# Tuning a minibinder against GrdX

The target is the GrdX protein from Bacillota.

Target sequence: MIITNNEKVYDKYKDKTNIIFVQGGFKDVLVKTRDKIHEGHELLTHPLSSSVKPNETPFKSVMISDDKRSLNLDSLYIIENSIMTYDNFSKHKFGMMTDQITEDFKLIDLTVLESALNI

Starting binder: SRERVEVVLSPELMKAMRRIARANGVDVRDLIFDYAEEHAYNQIGRPGGITFENYDIPEDYDLDDDDIDEPLTVVPDFRVDDDQ

Backbone model:
Amino acid sequence: MIITNNEKVYDKYKDKTNIIFVQGGFKDVLVKTRDKIHEGHELLTHPLSSSVKPNETPFKSVMISDDKRSLNLDSLYIIENSIMTYDNFSKHKFGMMTDQITEDFKLIDLTVLESALNI
Amino acid sequence: SRERVEVVLSPELMKAMRRIARANGVDVRDLIFDYAEEHAYNQIGRPGGITFENYDIPEDYDLDDDDIDEPLTVVPDFRVDDDQ
Repeated sequence: MIITNNEKVYDKYKDKTNIIFVQGGFKDVLVKTRDKIHEGHELLTHPLSSSVKPNETPFKSVMISDDKRSLNLDSLYIIENSIMTYDNFSKHKFGMMTDQITEDFKLIDLTVLESALNI
Repeated sequence: SRERVEVVLSPELMKAMRRIARANGVDVRDLIFDYAEEHAYNQIGRPGGITFENYDIPEDYDLDDDDIDEPLTVVPDFRVDDDQ
């Protein structure tokens, strides 16, 4: 199952896998992912790297299990740390976000997600 | 010692990263590093890794670790190469 706010991901995979489109920003994807983890889904991709990021992309895609089981504590730990890391480093103000730059961020997110979809 | 990974990006992806780097006033190498790190993290934490190419990897524990700590935390055994 894919949780994403990226329309390139949604349009490409909506007929191929379970997908949830989140209308919102990067953090809204993380929060939705946390809600699904509390329902018993497990992370299949890492929602945010642990490195400091000087740039913030507005787009995120996360892959979680289709199956529900008992609460996975490792997934919960990872998603809570990801949300905390995002909050600590999301205080900057963007310069210009042109239409081309927006599409570029969507492409990068799609490409990262596709590296994880080879199941 | 240090590891070195070669990452091959499509021309379209490389152009996208260069445009973002210019617009944000950052070095494009920082964006490439962030992409590679996130890509590697998507493989870490699961035995066998999930990629388009090595979907069928056996799970023997290479590390000869028996179940002592670890289980497994993550094994960043990842090489990105365009040519498979």

All structures and binding effects here come from computation rather than measurement, so they may be mistaken.

## Round 1: position 38

Swapping the binder's E to R at position 38 is predicted to be damaging. In the template (the best design to date, for now the starting one), E38 on helix 2 forms a salt bridge with target K60 and rests against target V112. The variant cannot be placed reliably on the target. The likely problem is charge, since arginine replaces an attraction to K60 with a repulsion. E38 stays.

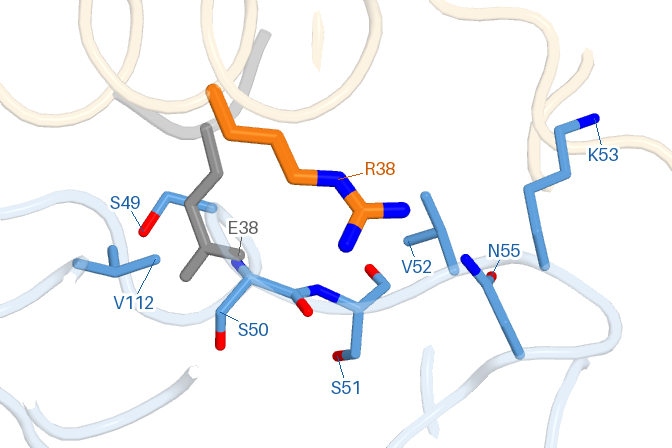
E to R at position 38 near target S51, V52 and V112, with the old side chain gray, the new one orange and target residues blue. Each close-up shows one of several predicted models, with close polar atoms joined by dashes; the text counts only contacts that most of the models share.

## Round 2: positions 24, 39 and 47

The swaps are N to Q at position 24, H to I at position 39 and P to L at position 47. Together they are computed to be favorable, and all three enter the template.

On helix 2, H39 hydrogen bonds to target S115. I39 gives up that bond but lies against both S115 and V112, and the added nonpolar contact may be what helps. Q24 on helix 1 grazes target F105, as N24 does, and also reaches E56. Loop position 47 has no lasting contact either way. No single swap can be given the credit.

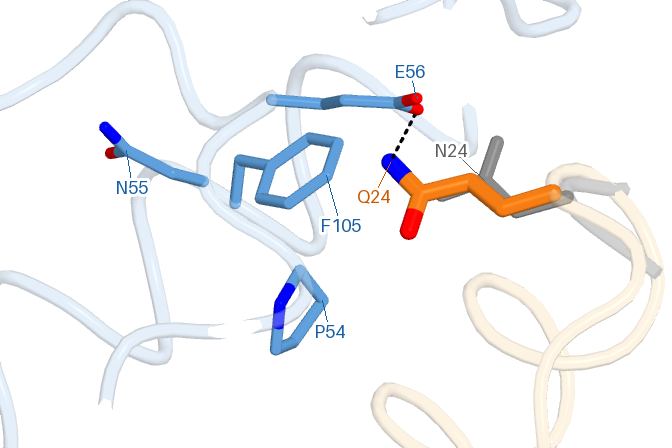
N to Q at position 24, with target P54, N55, E56 and F105.

## Round 3: position 34

D to E at position 34 is predicted to be tolerated, with no real change in binding. D34 on helix 2 only brushes target S51 and V52, while the longer E34 brushes K53. Binder E37 also loses its hydrogen bond to S51. Keeping the charge at such a peripheral spot seems to leave little at stake. The template retains D34.

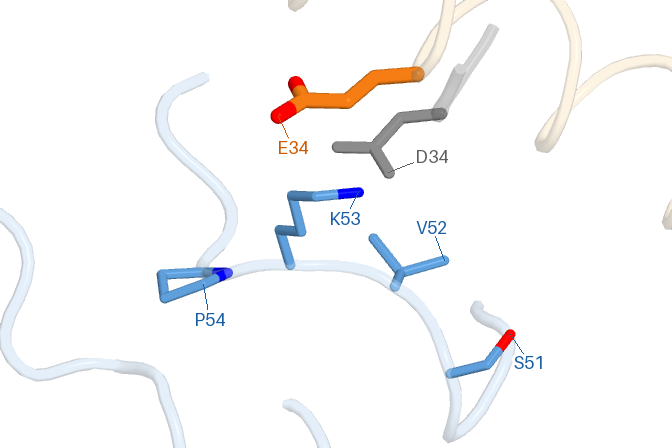
D to E at position 34, beside target S51, V52, K53 and P54.

## Round 4: positions 16 and 52

With A to L at position 16 and F to Y at position 52, the design is predicted to bind much worse. No dependable binding mode emerges. A16 on helix 1 sits against target D104, whereas F52 is on a binder strand with no regular target contact. Leucine may be too bulky where the helices meet, though an effect of Y52 on the binder's fold cannot be excluded. Both swaps are dropped.

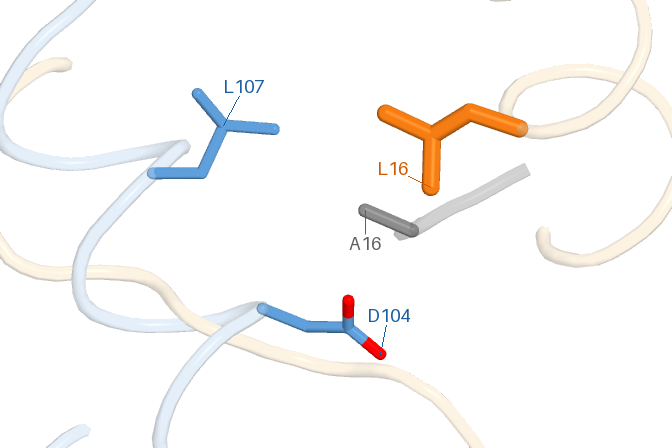
A to L at position 16, with the variant overlaid on the earlier pose near target D104 and L107.

## Round 5: position 46

R to K at position 46 is computed to be neutral. In the template, this loop arginine leans on target I119. Lysine keeps the charge but has no persistent contact, and the binder settles somewhat differently. The I119 contact therefore looks dispensable, but with nothing gained, R46 remains.

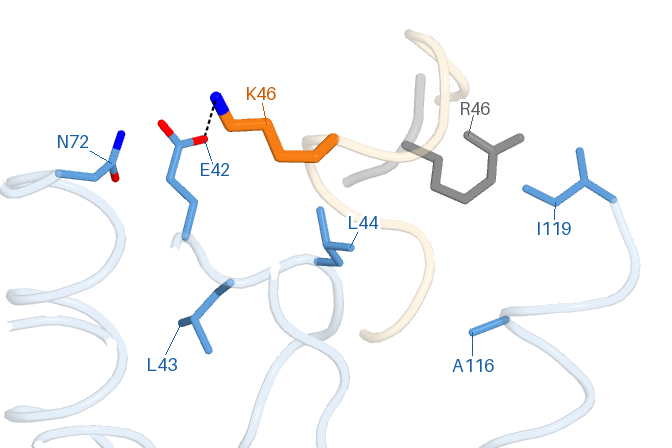
R to K at position 46, near target L43, L44 and I119.

## Round 6: positions 16, 35 and 41

This round combines A to Y at position 16, Y to M at position 35 and Y to T at position 41. The set is predicted to be severely damaging and is discarded.

The modelled complex is too uncertain to read new contacts from. In the template, A16 meets target D104, Y35 covers T111 and V112, and Y41 touches S49. The variant thus removes aromatic rings from helix 2 while adding bulk to helix 1. Crowding at position 16 would fit round 4, but neither round isolates it.

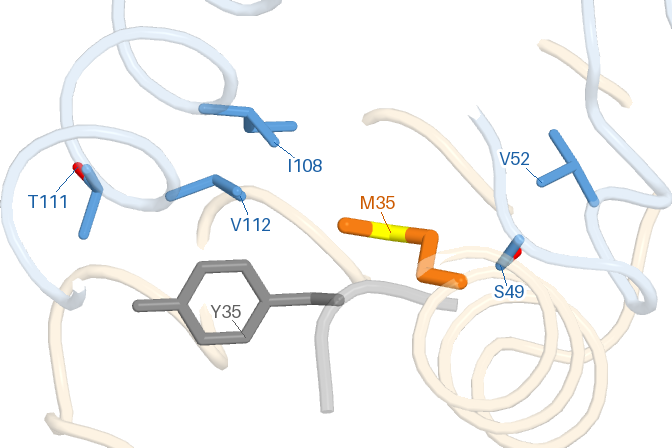
Y to M at position 35, with the variant superimposed on the earlier pose near target I108, T111 and V112.

## Round 7: position 6

E to A at position 6 is predicted to be advantageous, and A6 joins the template. Neither side chain at this loop position makes steady contact with the target. Elsewhere, binder Y35 gains a hydrogen bond to target T111, while binder L13 loses touch with that same threonine. The effect is presumably indirect, and the contacts do not really explain it.

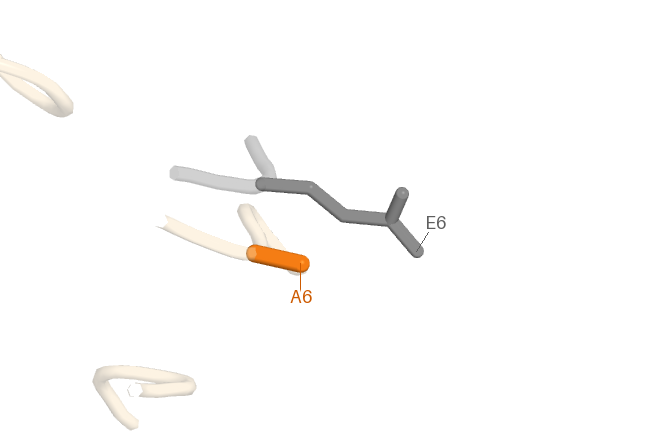
E to A at position 6, with no target residue near enough to be drawn.

## Round 8: positions 24, 39 and 41

Changing Q to E at position 24, I to E at position 39 and Y to F at position 41 is computed to be strongly unfavorable.

E24 moves onto target F94. E39 hydrogen bonds to target S115 but abandons V112, and F41 keeps S49 but leaves H46. The binder shifts, losing both the Y35 bond to target T111 and the L13 contact with target L107. Placing new negative charges next to nonpolar surface could be costly, although the swaps cannot be separated here. The template is unchanged.

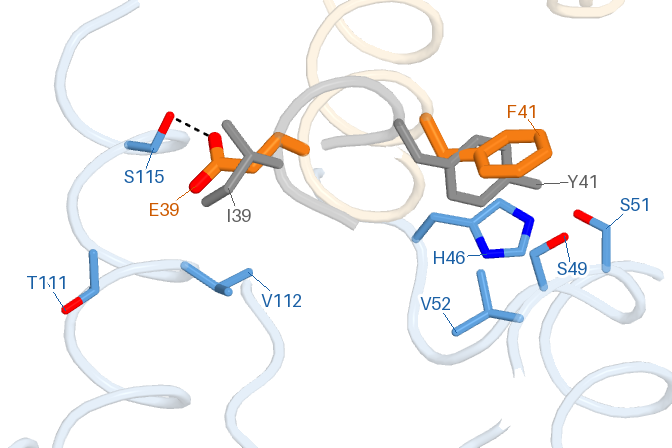
Y to F at position 41 and I to E at position 39, with target H46, S49, V112 and S115.

## Round 9: position 45

The variant with G to K at position 45 is predicted to bind worse. Loop residue G45 lightly touches target I119, while K45 reaches L44 and the binder repositions. Binder L13 and M17 pick up target T111 and I108 respectively, but Y35 loses its hydrogen bond to T111. Glycine allows backbone angles that lysine disfavors, so the loop may need it. G45 is kept.

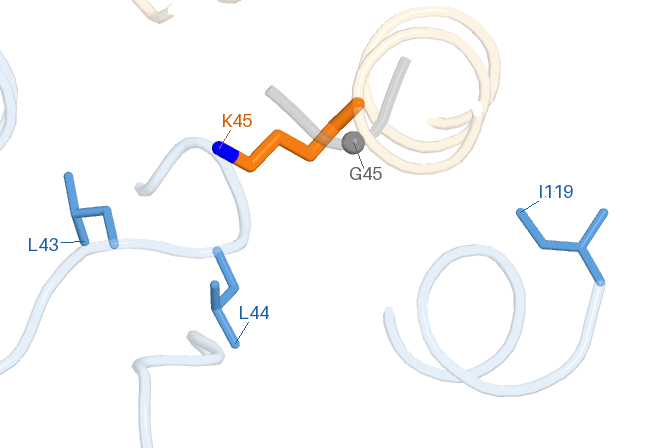
G to K at position 45, near target L43, L44 and I119.

## Round 10: positions 19 and 38

R to K at position 19 plus E to P at position 38 is predicted to be highly damaging, and neither is adopted. The variant finds no convincing docking position.

In the template, binder R19 lies along target Q100 and forms a salt bridge with D104, an interaction lysine could in principle preserve. Proline is the likelier culprit: it cannot pair with target K60, and it lacks the backbone NH needed within helix 2. That reading fits round 1, although K19 is not tested alone.

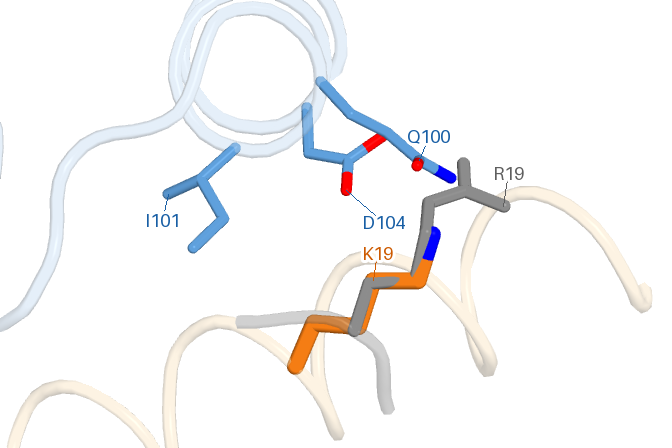
R to K at position 19, facing target Q100, I101 and D104.

## Round 11: position 41

On its own, Y to F at position 41 is predicted to be tolerated, leaving binding about level. Y41 rests on target H46 and S49, whereas F41 only skims H46 and S50. Meanwhile, binder Q43 gains contact with target A116, including a hydrogen bond to its backbone. The tyrosine hydroxyl seems unnecessary, which points to E24, E39 or the combination as the trouble in round 8. The template keeps Y41.

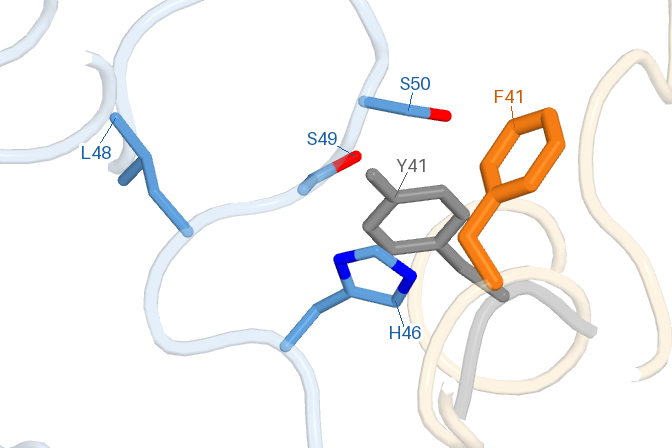
Y to F at position 41, beside target H46, S49 and S50.

## Round 12: position 20

I to F at position 20 is computed to be very unfavorable. I20 on helix 1 nestles among target I101, D104 and F105, and with phenylalanine there is no trustworthy model of the complex. Both side chains are hydrophobic, so shape is the probable issue: a large rigid ring may not fit between the helices. The swap is rejected.

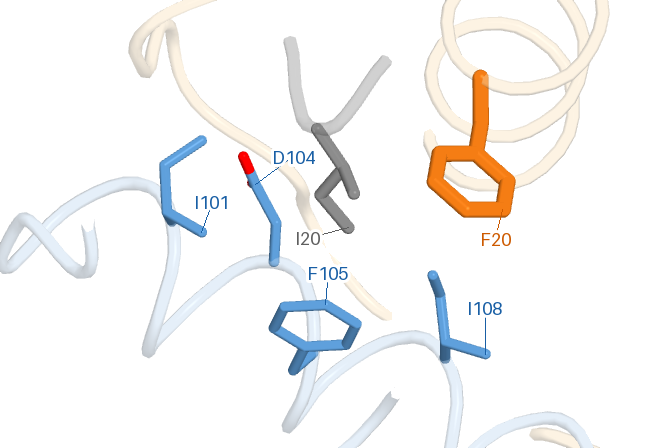
I to F at position 20, with the variant placed on the earlier pose near target I101, D104, F105 and I108.

## Round 13: position 23

A to Y at position 23 is predicted to be damaging. A23 on helix 1 touches target I101, and Y23 extends to M97 as well, but the binder moves. Binder I20 trades target I101 for I108, L13 regains T111, and Q24 bonds to the backbone of target E56. The ring probably pushes the helix out of its preferred seat, a cost the new contacts do not repay. The template stays as it is.

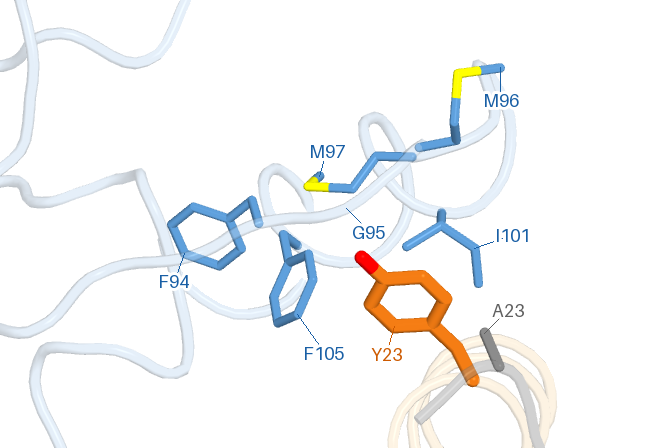
A to Y at position 23, with target M96, M97, I101 and F105.

## Round 14: positions 20 and 23

With I to V at position 20 and A to S at position 23, the design is predicted to bind much better. It becomes the template.

The smaller V20 keeps target D104 and F105 but releases I101. S23 still touches I101 and adds a hydrogen bond to the backbone of target M96. Elsewhere, binder M17 meets target I108, Q24 settles onto F105, and the L47 backbone bonds to target H46. Binder L13 and Y41 lose target L107 and S49 respectively.

Plausibly, valine lets helix 1 seat more closely while serine anchors it to the target loop. That agrees with rounds 12 and 13, though the gain belongs to the pair.

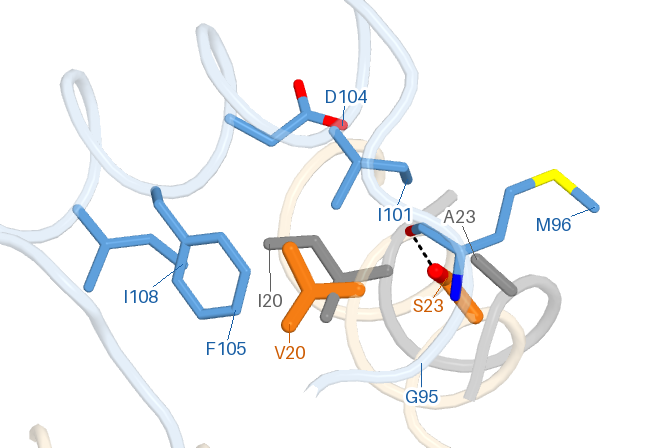
I to V at position 20 and A to S at position 23, with target M96, I101, D104 and F105.

## Round 15: position 13

L to K at position 13 is computed to be strongly unfavorable. L13 on helix 1 sits against target I108, while K13 lies on L107 and T111 instead. Binder V20 picks up I108, and D34 loses target V52. A charged side chain likely makes a poor replacement for leucine on this hydrophobic patch, so L13 stays.

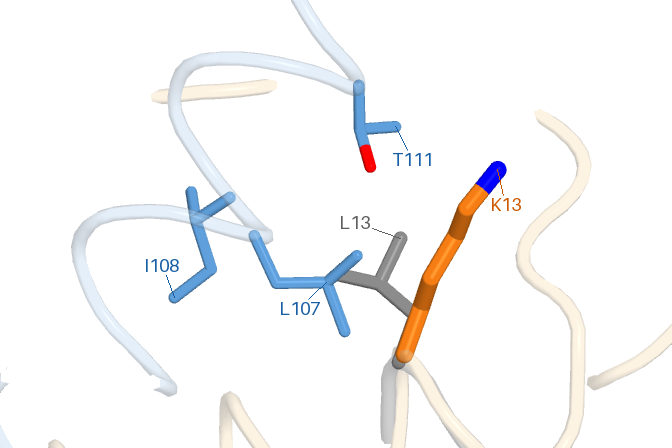
L to K at position 13, against target L107, I108 and T111.

## Round 16: positions 12 and 34

Pairing E to H at position 12 with D to A at position 34 is predicted to be very damaging.

H12 makes fuller contact with target L107 than E12 does, and A34 touches target P54 in place of V52. Binder L31 gains target N55. Binder N42 gives up its hydrogen bonds to target S115 and the V112 backbone, turning to T45 and the H46 backbone. This rearrangement along helix 2 may be the cost, but it cannot be pinned on either swap. Neither is carried forward.

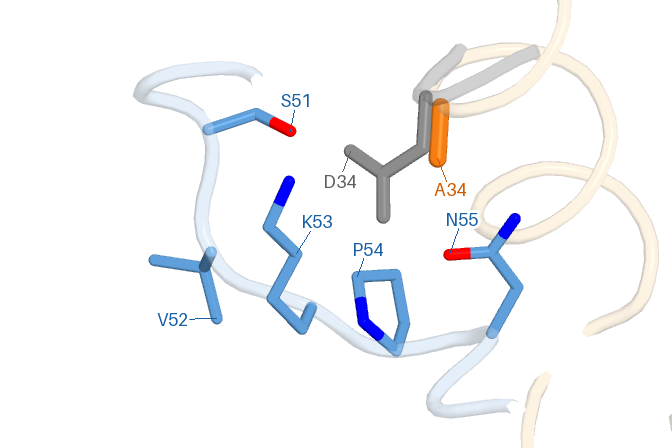
D to A at position 34, near target V52, K53 and P54.

## Round 17: positions 13 and 48

L to T at position 13 together with G to L at position 48 is predicted to bind worse, so both are set aside.

T13 hydrogen bonds to target T111 but leaves I108, which binder A16 now touches. L48 reaches target D74, Y77 and I78 from a loop position that had no steady contact. However, binder Y35 loses its packing against T111, and the L47 backbone bond to target H46 disappears. As in round 15, taking leucine off I108 may hurt, and the loop could also miss its glycine.

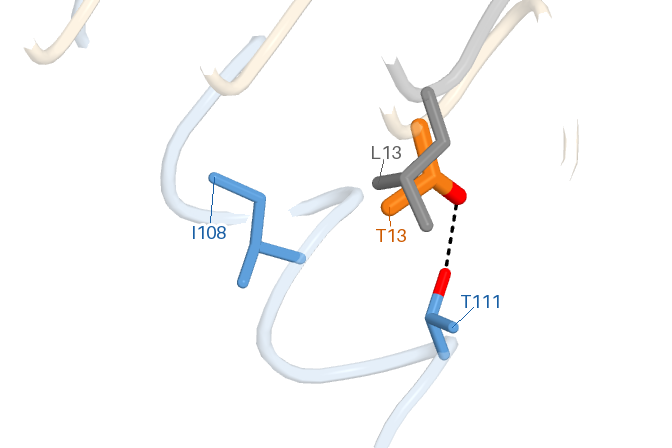
L to T at position 13, with target I108 and T111.

## Round 18: positions 17, 43 and 60

Here the swaps are M to I at position 17, Q to R at position 43 and D to S at position 60. The result is computed to be unfavorable, and the template stands.

I17 retains target I108, and loop position 60 remains unengaged. Unlike Q43, R43 contacts target M63 and A116 and bonds to the A116 backbone. The binder shifts, gaining contacts with target T111, S49 and S115. It loses the S23 bond to target M96, along with Q24 on target F105 and D34 on target V52. The gains seem to come at the expense of helix 1's anchor.

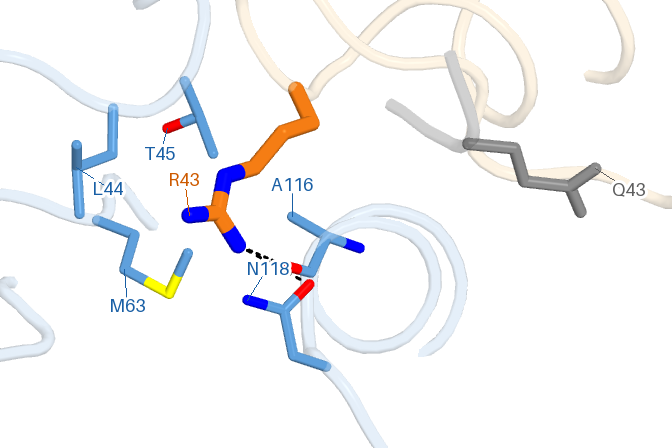
Q to R at position 43, with the old binder overlaid on the new pose near target T45, M63 and A116.

## Round 19: positions 26, 33 and 48

The combination of V to I at position 26, F to V at position 33 and G to L at position 48 is predicted to be severely damaging and is not kept.

V26 grazes target E56, but none of the new side chains holds a target contact. Binder Y41, N42 and Q43 gain target S49, T45 and S115 respectively, while the S23 bond to M96, the N42 bond to S115 and the D34 contact with V52 all vanish. The harm is probably indirect, perhaps through altered packing inside the binder or a stiffer loop.

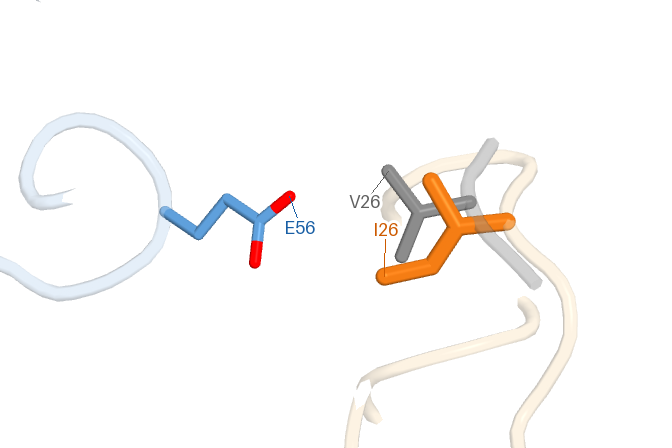
V to I at position 26, near target E56.

## The final design and what GrdX wants

The best design is the round 14 template, predicted to bind much better than the start and modelled with a confident interface. It carries A6, V20, S23, Q24, I39 and L47.

Final binder: SRERVAVVLSPELMKAMRRVARSQGVDVRDLIFDYAEEIAYNQIGRLGGITFENYDIPEDYDLDDDDIDEPLTVVPDFRVDDDQ

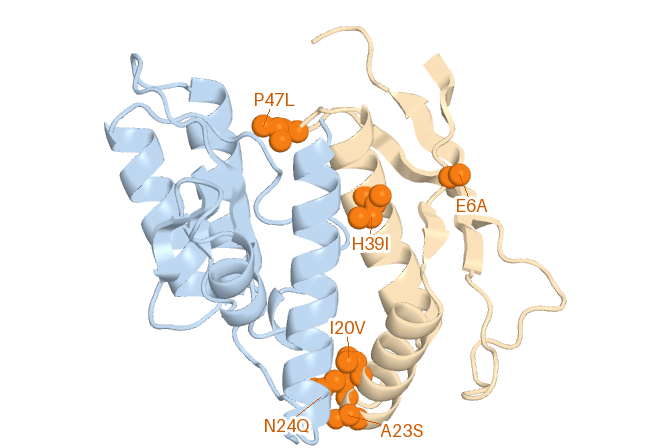
The final complex, with the target pale blue, the binder pale orange and side chains that differ from the start as orange spheres.

On binder helix 1, the predictions favor hydrophobic L13 and M17 against target I108, a small A16 by target D104, and R19 forming a salt bridge with that aspartate. Further along, they favor compact V20 on target F105, small polar S23 bonding to the M96 backbone, and neutral Q24 bonding to the G95 and M96 backbone.

On helix 2, they favor an acidic residue at position 38 for target K60, with Y35 and nonpolar I39 covering target V112. Y35 also bonds to target T111, E37 to S51, and N42 to S115 and the V112 backbone. In the following loop, L47 lies against target L43, T45, H46 and I78. Several of these roles rest on modelled contacts or combined swaps alone.

Conservative swaps at binder positions 34, 41 and 46 look harmless. The predictions argue against large rings at 20 or 23, lysine at 13 or 45, and charge reversal at 38. Less certainly, they disfavor bulk at 16, proline at 38, acids at 24 or 39, and leucine at 48. Overall, they favor side chains that fit closely and preserve the anchoring hydrogen bonds over bigger ones that reach more of the target but move the binder.